# Redesigning a nanobody against nucleoside 2-deoxyribosyltransferase

Our target was nucleoside 2-deoxyribosyltransferase from Flavobacteriaceae.

Target sequence: MILKGFKEKSNKKYINKCTKSRVLVSNNAVIKTIGVLVDSQQFSDLEWINQLAKSLKVNANNLKILSLFNNKKEGIALFGNTFSEKDLGWKGHLKSQTAKDFIAINFDLLINLYETDALALQLVTAATNAQFKVGIYNARQDINDLIIETKLVDKSIFKTELIKYLNILNKISNE

Starting nanobody, numbered sequentially along the chain: EVQLVESGGGLVQAGGSLRLSCVASGINIRYRLLAWYRQPPGNERDWVATILRRILQYADSVKGRFTVSRDNAKNTLYLQMNSLEPEDTATYYCWDAKDEIWGQGTLVTVSS

Here is the predicted structure of the unmutated complex.
């Protein structure tokens, strides 16, 4: 219990370090690569994610999905790339190579499709190299650039609002 | 109730400077996509600048002359306008993307 508390504190401190060290990027680059971070207990609609990327005119090969999957007994991993809370080490270390590979990708857009306060998801959100980070309902403000206050049950509204904001920011290809 | 109120407009000579303010109520501007637009006399509204967190974008016609910023404690968005030209004459509007709310505008007149 006490060691778990110190471990969580060390990871929360690492998250704060990530947010403070993040460099402001003032560019109008069109989105070509998308990362999506989900909690498999809350969201399993892979086809919806594929359709969203298509709406943003992003090639399927440039879409990567990472899923938090903590409990093998409660289902099948519907997303190929998974990690768990047990993969959290100390001071922001991740034991999962899958999660490390995801974080190292320089995404143009990271979409954080989770409503939970899971430290593992917040850490990956903060540590991921992305130019623009978008969260949903209940998202942590300081680790995202834009929060669209929609619940996962209202994902069609999220899509409409996301497209609106990306158009305003000139991040969607006209062709 | 979301409200945006612009102020700071007026008459200024070419080459001069003005700072416009947009005071917001009913929202927290820190996390909002906010923009400045302007409407020259007899013309449509043109986009000027956008701010979202630390992301800043400017129309080509104002780059290097105008700076958008905000004061989160005062819940106020600013537009610093330097090296003003007669072509900058317009009514300037603040806009909130989430609620699609406009301010009432503040007139800027730049004399040659």
């Amino acid at each position: 219990m006490i060691l778990k508390g110190f471990k969580e504190k060390s990871n929360k401190k690492y998250i704060n370090k990530c947010t403070k060290s993040r460099v402001l990027v003032s560019n109008n680059a069109v989105i070509k690569t998308i990362g999506v971070l989900v909690d498999s207990q809350q969201f399993s609609d892979l086809e919806w994610i594929n359709q969203l990327a298509k709406s943003l005119k992003v090639n399927a090969n440039n879409l990567k999905i990472l899923s938090l999957f903590n409990n093998k007994k409660e289902g099948i991993a519907l997303f190929g790339n998974t990690f768990s809370e047990k993969d959290l080490g100390w001071k922001g270390h991740l034991k999962s190579q899958t999660a490390k590979d995801f974080i190292a990708i320089n995404f143009d857009l990271l979409i954080n499709l989770y409503e939970t306060d899971a430290l593992a998801l917040q850490l990956v959100t903060a540590a991921t190299n992305a130019q623009f980070k978008v969260g949903i309902y209940n998202a942590r403000q300081d680790i995202n650039d834009l929060i669209i206050e929609t619940k996962l049950v209202d994902k069609s509204i999220f899509k409409t609002e996301l497209i609106k904001y990306l158009n305003i920011l000139n991040k969607i290809s006209n062709e | 109730e979301v409200q945006l109120v612009e102020s700071g407009g007026g008459l200024v000579q070419a080459g001069g400077s003005l700072r416009l303010s947009c005071v917001a109520s009913g929202i927290n501007i820190r996390y909002r996509l906010l923009a400045w637009y302007r409407q020259p006399p007899g013309n449509e509204r043109d986009w000027v600048a956008t701010i979202l967190r630390r992301i800043l974008q400017y129309a080509d016609s104002v780059k290097g002359r105008f700076t958008v910023s905000r004061d989160n404690a005062k819940n106020t968005l600013y537009l610093q306008m330097n090296s003003l030209e007669p072509e900058d004459t317009a009514t300037y509007y603040c806009w909130d993307a989430k609620d699609e709310i406009w301010g009432q505008g503040t007139l800027v007149t730049v004399s040659s």

Every structure and change in binding here came from computation, and none from measurement.

## CDR2 and the surface around target Phe132

Let's begin with T50Y+I55W, which came out far behind the starting design in the prediction. In the binder's CDR2, Ile55 had rested against target Phe132, and tryptophan extended that contact to Val25, Gln131 and Lys171. But Tyr50 found no steady partner, whereas threonine had grazed target Leu169, and the backbone of binder Ala97 lost its hydrogen bond to target Lys164. We could not blame either substitution alone.

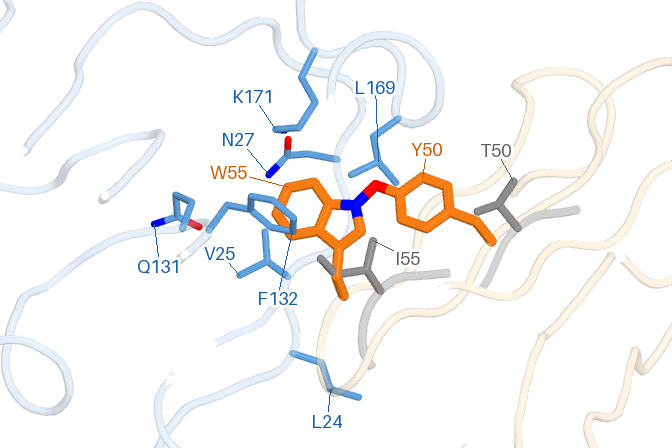
T50Y+I55W near target Gln131, Phe132 and Leu169, with old side chains gray, new ones orange and target residues blue. The close-ups each come from a single predicted structure, whose polar contacts are dashed; the text goes by what most predictions agree on, which may be fewer bonds.

The next variant, L52S+I55W, came out ahead of the starting design in the prediction and became the current lead. Binder Leu52 had lain against target Phe132 and Leu146; serine instead hydrogen-bonded to the Asp145 backbone. The pose shifted, and binder Trp55 spread across target Leu24, Ser26, Phe132, Asp145 and Leu169, with a hydrogen bond to the Gln131 backbone. Perhaps a small neighbour gave the large ring room to settle.

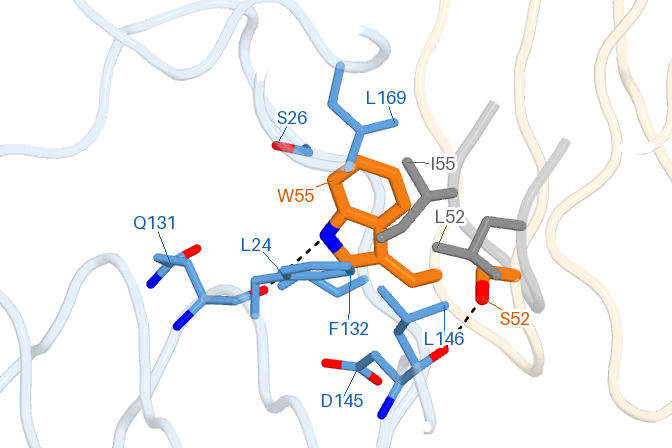
L52S+I55W beside target Gln131, Phe132, Asp145 and Leu146.

With R53G, we had a variant expected to be a far weaker binder. Arginine had hydrogen-bonded to target Gln141 and leaned on Asp145 and Ile147, while glycine offered only a backbone bond to Asp145. Binder Leu56 also lost its hold on target residues 24 to 26. Removing the side chain probably cost packing and loosened the loop.

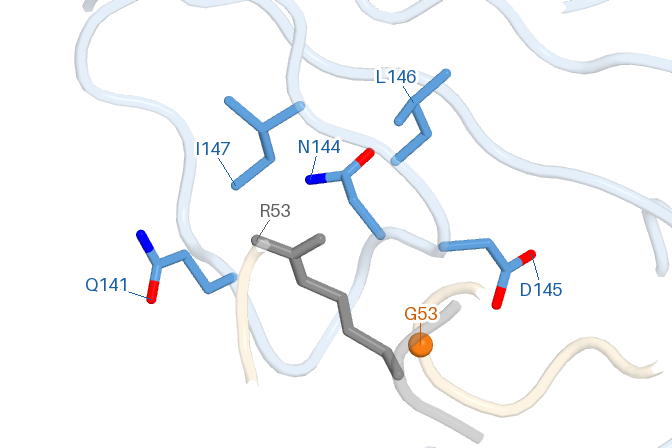
R53G beside target Gln141, Asp145 and Ile147.

Q57H fell behind the current lead in the prediction. Histidine kept glutamine's hydrogen bond to target Asn28 but lost the one to the Leu169 backbone. The pose moved, and binder Ser52 let go of target Asp145. Those lost bonds to the target's backbone may explain the setback.

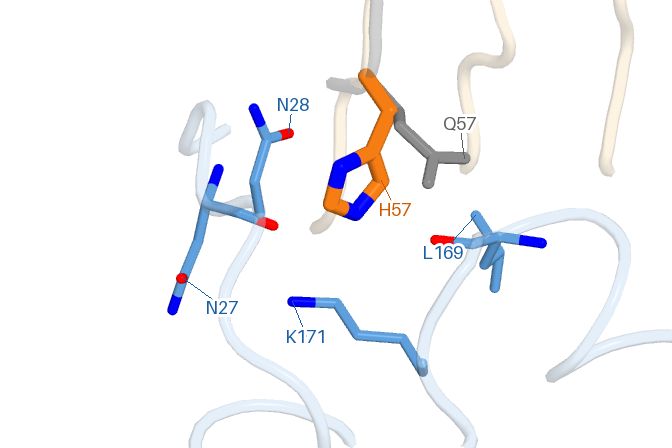
Q57H near target Asn28 and Leu169, with the old binder laid onto the new pose.

## CDR1 and target Gln141

Turning to CDR1, Y31V was expected to make a stronger binder, and it was carried forward. Tyrosine had packed against target Gln141, which the smaller valine only brushed. The contacts did not explain this gain.

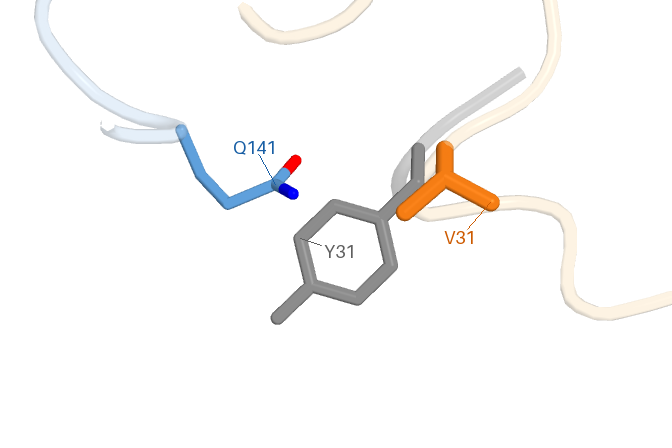
Y31V next to target Gln141.

## CDR2 and the loop around target Leu24

R30G+R54N+Y58F came out behind in the prediction. Binder position 30 had no stable contact before or after, and Phe58 preserved tyrosine's contacts with target Val25 and Asn28. Binder Arg54, however, had hydrogen-bonded to the target Thr19 backbone and lain along Leu24, whereas asparagine scarcely reached Arg22 and Leu24. That was a plausible cost, though this variant could not isolate it.

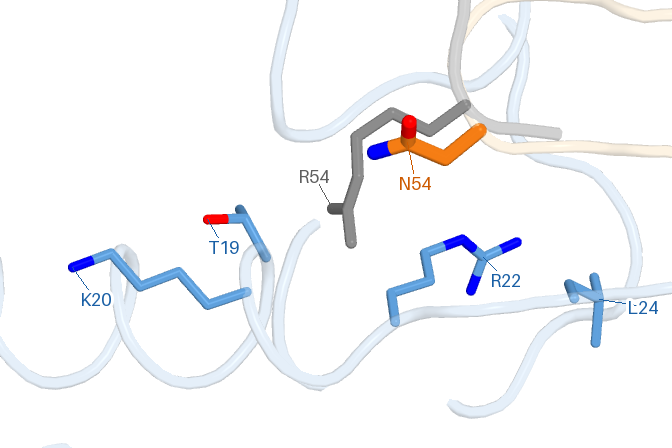
R54N near target Thr19, Arg22 and Leu24.

Then came T50Y+R53Y+R54P, which moved ahead in the prediction and took over as the current lead. In a shifted pose, binder position 50 traded target Leu169 for Ile168, and position 53 left target Gln141 and Ile147 for Leu24. Binder Pro54 nestled against target Leu24 and Phe132, its backbone hydrogen-bonding to Ser26, while binder Asn28 gained a hydrogen bond to target Gln141.

Rings may have suited this nonpolar patch better than flexible, charged arginines, even at the price of some earlier hydrogen bonds. Notice that T50Y had also appeared in our first variant, with different partners and the opposite outcome.

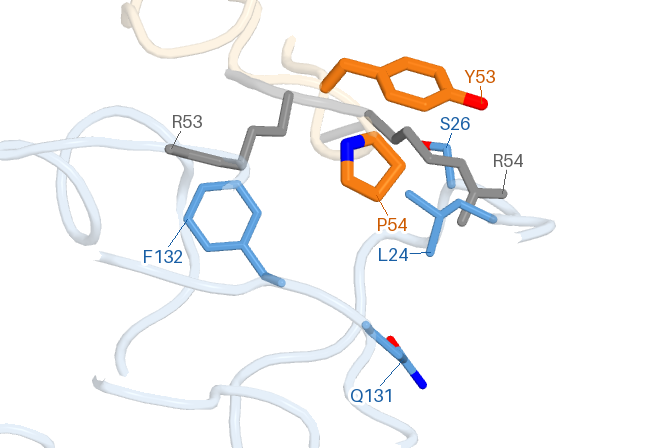
R53Y+R54P near target Leu24, Ser26 and Phe132, with the old binder laid onto the new pose.

L56I finished about level with the current lead in the prediction and was not kept. Both side chains merely skimmed target Ser26 and Asn28, so moving a methyl branch probably had little to disturb.

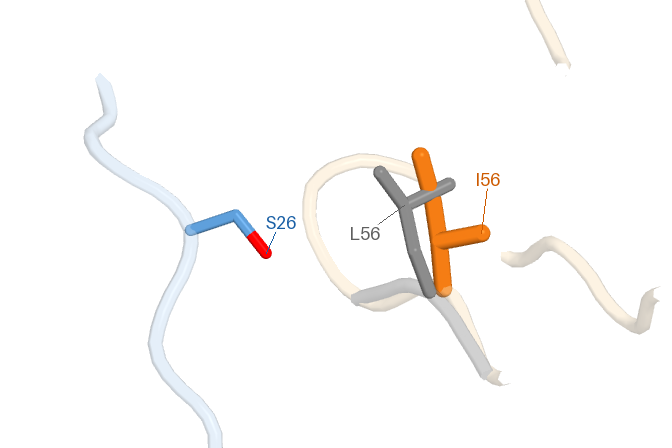
L56I next to target Ser26.

The prediction put P54F far behind. Proline had fitted against target Leu24 and Phe132, but the variant could not be placed reliably, leaving us no new contacts to trust. Phenylalanine may have been too bulky, or the loop may have depended on proline's rigidity in this pose.

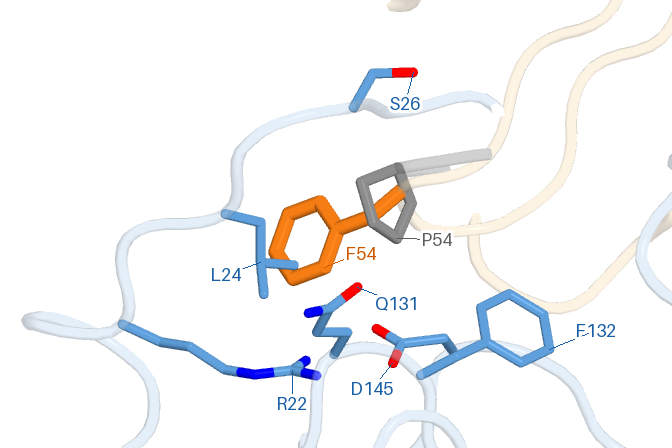
P54F near target Leu24, Ser26 and Phe132, with the variant laid onto the earlier design's pose.

Next door, Y53L was expected to bind about as well as the current lead, so tyrosine stayed. Its packing against target Leu24 gave way to glancing contacts with Leu24, Phe132 and Asp145, while binder Pro54 picked up target Gln131. An aromatic ring seemed dispensable here.

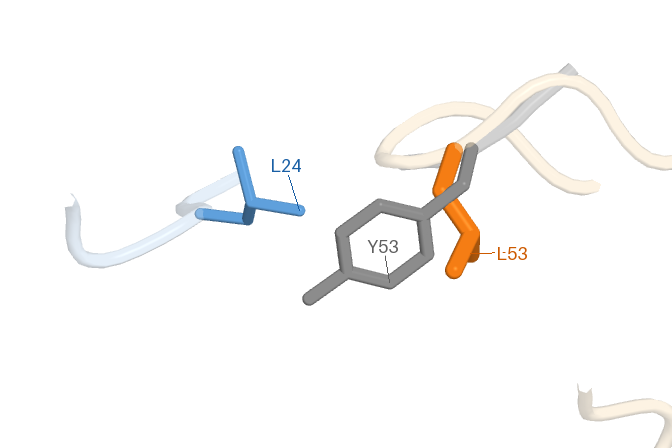
Y53L next to target Leu24.

## The target helix around Tyr165

L33F+S52K was expected to be a much weaker binder. Phe33 met the same target residues as leucine had: Tyr165, Ile168 and Leu169. Binder Ser52 had by now sat against target Phe132 and Leu169; lysine kept Phe132, reached Asp145 and Leu146, and hydrogen-bonded to the Asp145 backbone. Nothing in those contacts explained so large a drop, although either larger side chain might have crowded the interface.

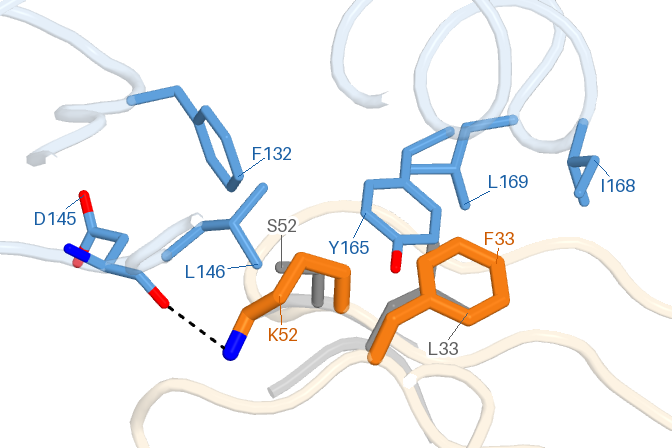
L33F+S52K among target Phe132, Asp145, Tyr165 and Leu169.

L33I landed far behind in the prediction. Isoleucine kept target Tyr165 and Leu169 but exchanged Ile168 for Leu146, and binder Lys98 lost touch with target Glu149. Think about how small that substitution was: the same atoms, branching closer to the backbone. This hydrophobic face of the helix apparently discriminated by shape.

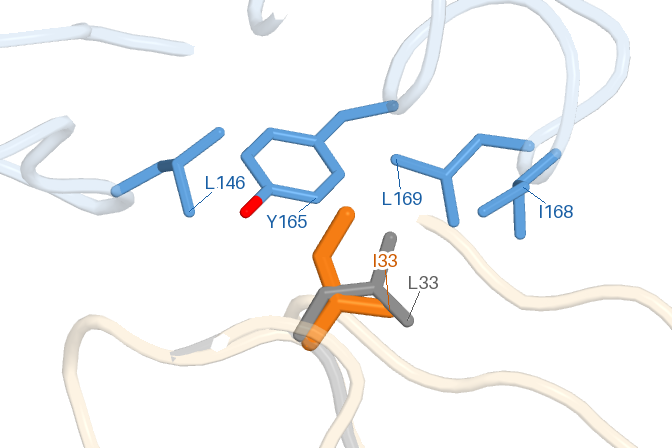
L33I among target Leu146, Tyr165, Ile168 and Leu169.

Q57H+A97Y pulled ahead in the prediction, and both substitutions joined the current lead. In CDR3, Ala97 had hardly reached target Lys164 and Tyr165; tyrosine lay against Tyr165 and Ile168 and hydrogen-bonded to Glu161. A ring tipped with a hydroxyl plausibly suited that mix of nonpolar and acidic partners.

Binder His57 kept glutamine's packing against target Leu169 and Asn170, while its hydrogen bond moved from the Leu169 backbone to that of Ile168. Remember that Q57H alone had fallen behind, but in an earlier pose where it made no such bond, so we could not divide the credit.

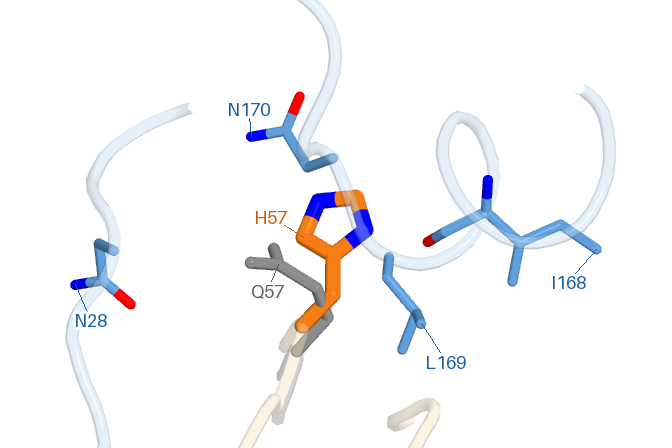
Q57H beside target Ile168, Leu169 and Asn170.

With N28R+Y97D, the expectation was a weaker binder. Binder Arg28 touched target Gln141 without asparagine's hydrogen bond. Binder Asp97 formed a salt bridge with target Lys164 and a hydrogen bond to Tyr165, but gave up Ile168 and brought its negative charge close to Glu161. Repulsion and lost contacts may have outweighed the new bonds.

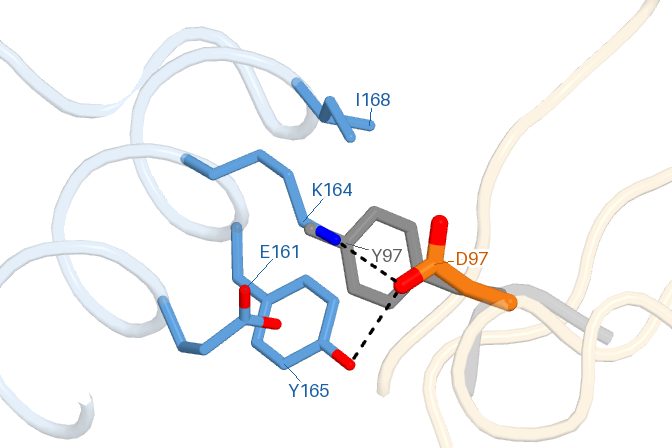
Y97D beside target Glu161, Lys164, Tyr165 and Ile168.

## The target stretch from Gln141 to Ile147

V31Y+Y53R restored two starting residues and came out far behind in the prediction. Binder Val31 had by this point tucked against target Gln141, Asp145, Leu146 and Ile147, hydrogen-bonding backbone to backbone with Ile147. Tyrosine reached only Gln141 and Asp142, and binder Asn28 and Arg30 lost their bonds to target Gln141. Since binder Arg53 still met target Leu24, disruption of CDR1 seemed the likelier cause, though the two substitutions were not separated.

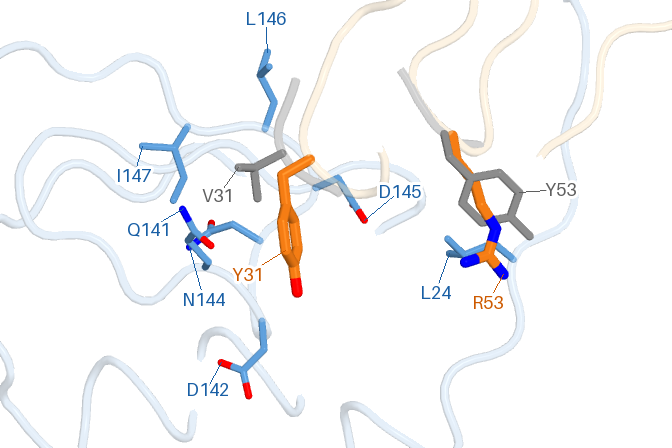
V31Y+Y53R near target Leu24, Gln141, Asp142 and Ile147.

## The whole interface

The best design therefore carried Y31V+T50Y+L52S+R53Y+R54P+I55W+Q57H+A97Y. It was expected to be a far stronger binder than the starting nanobody, and its interface was predicted with confidence.

Final sequence: EVQLVESGGGLVQAGGSLRLSCVASGINIRVRLLAWYRQPPGNERDWVAYISYPWLHYADSVKGRFTVSRDNAKNTLYLQMNSLEPEDTATYYCWDYKDEIWGQGTLVTVSS

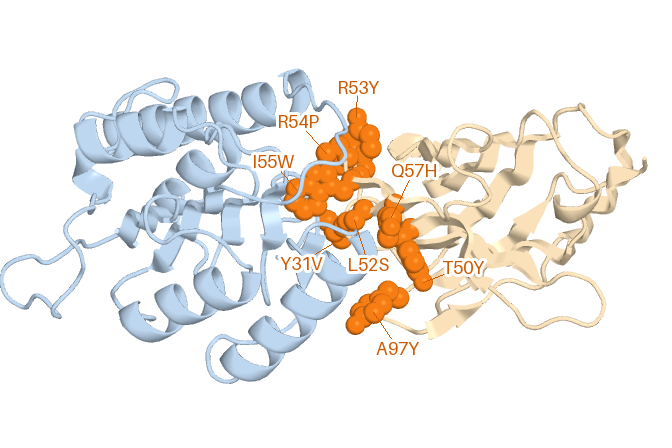
The final complex, with the target pale blue, the binder pale orange and side chains that differ from the start as orange spheres.

So what did this target want? Along its helix, the predictions favored leucine at binder position 33 and a design with tyrosines at 50 and 97, all meeting target Ile168, with binder position 57 hydrogen-bonding to the target backbone. Around target Leu24 and Phe132, they favored a small Ser52, a rigid Pro54 and a broad Trp55 in the binder, although each arrived alongside other substitutions. Near target Gln141 and Ile147, they favored a compact valine at binder position 31, with hydrogen bonds from positions 28 and 30.

Binder position 53 tolerated leucine, and 56 tolerated isoleucine. The predictions argued against glycine at 53, isoleucine at 33 and large aromatic rings at 31 or 54. Less certainly, they also disfavored extra bulk at 33 and 52, and a negative charge at 97, beside the target's Glu161.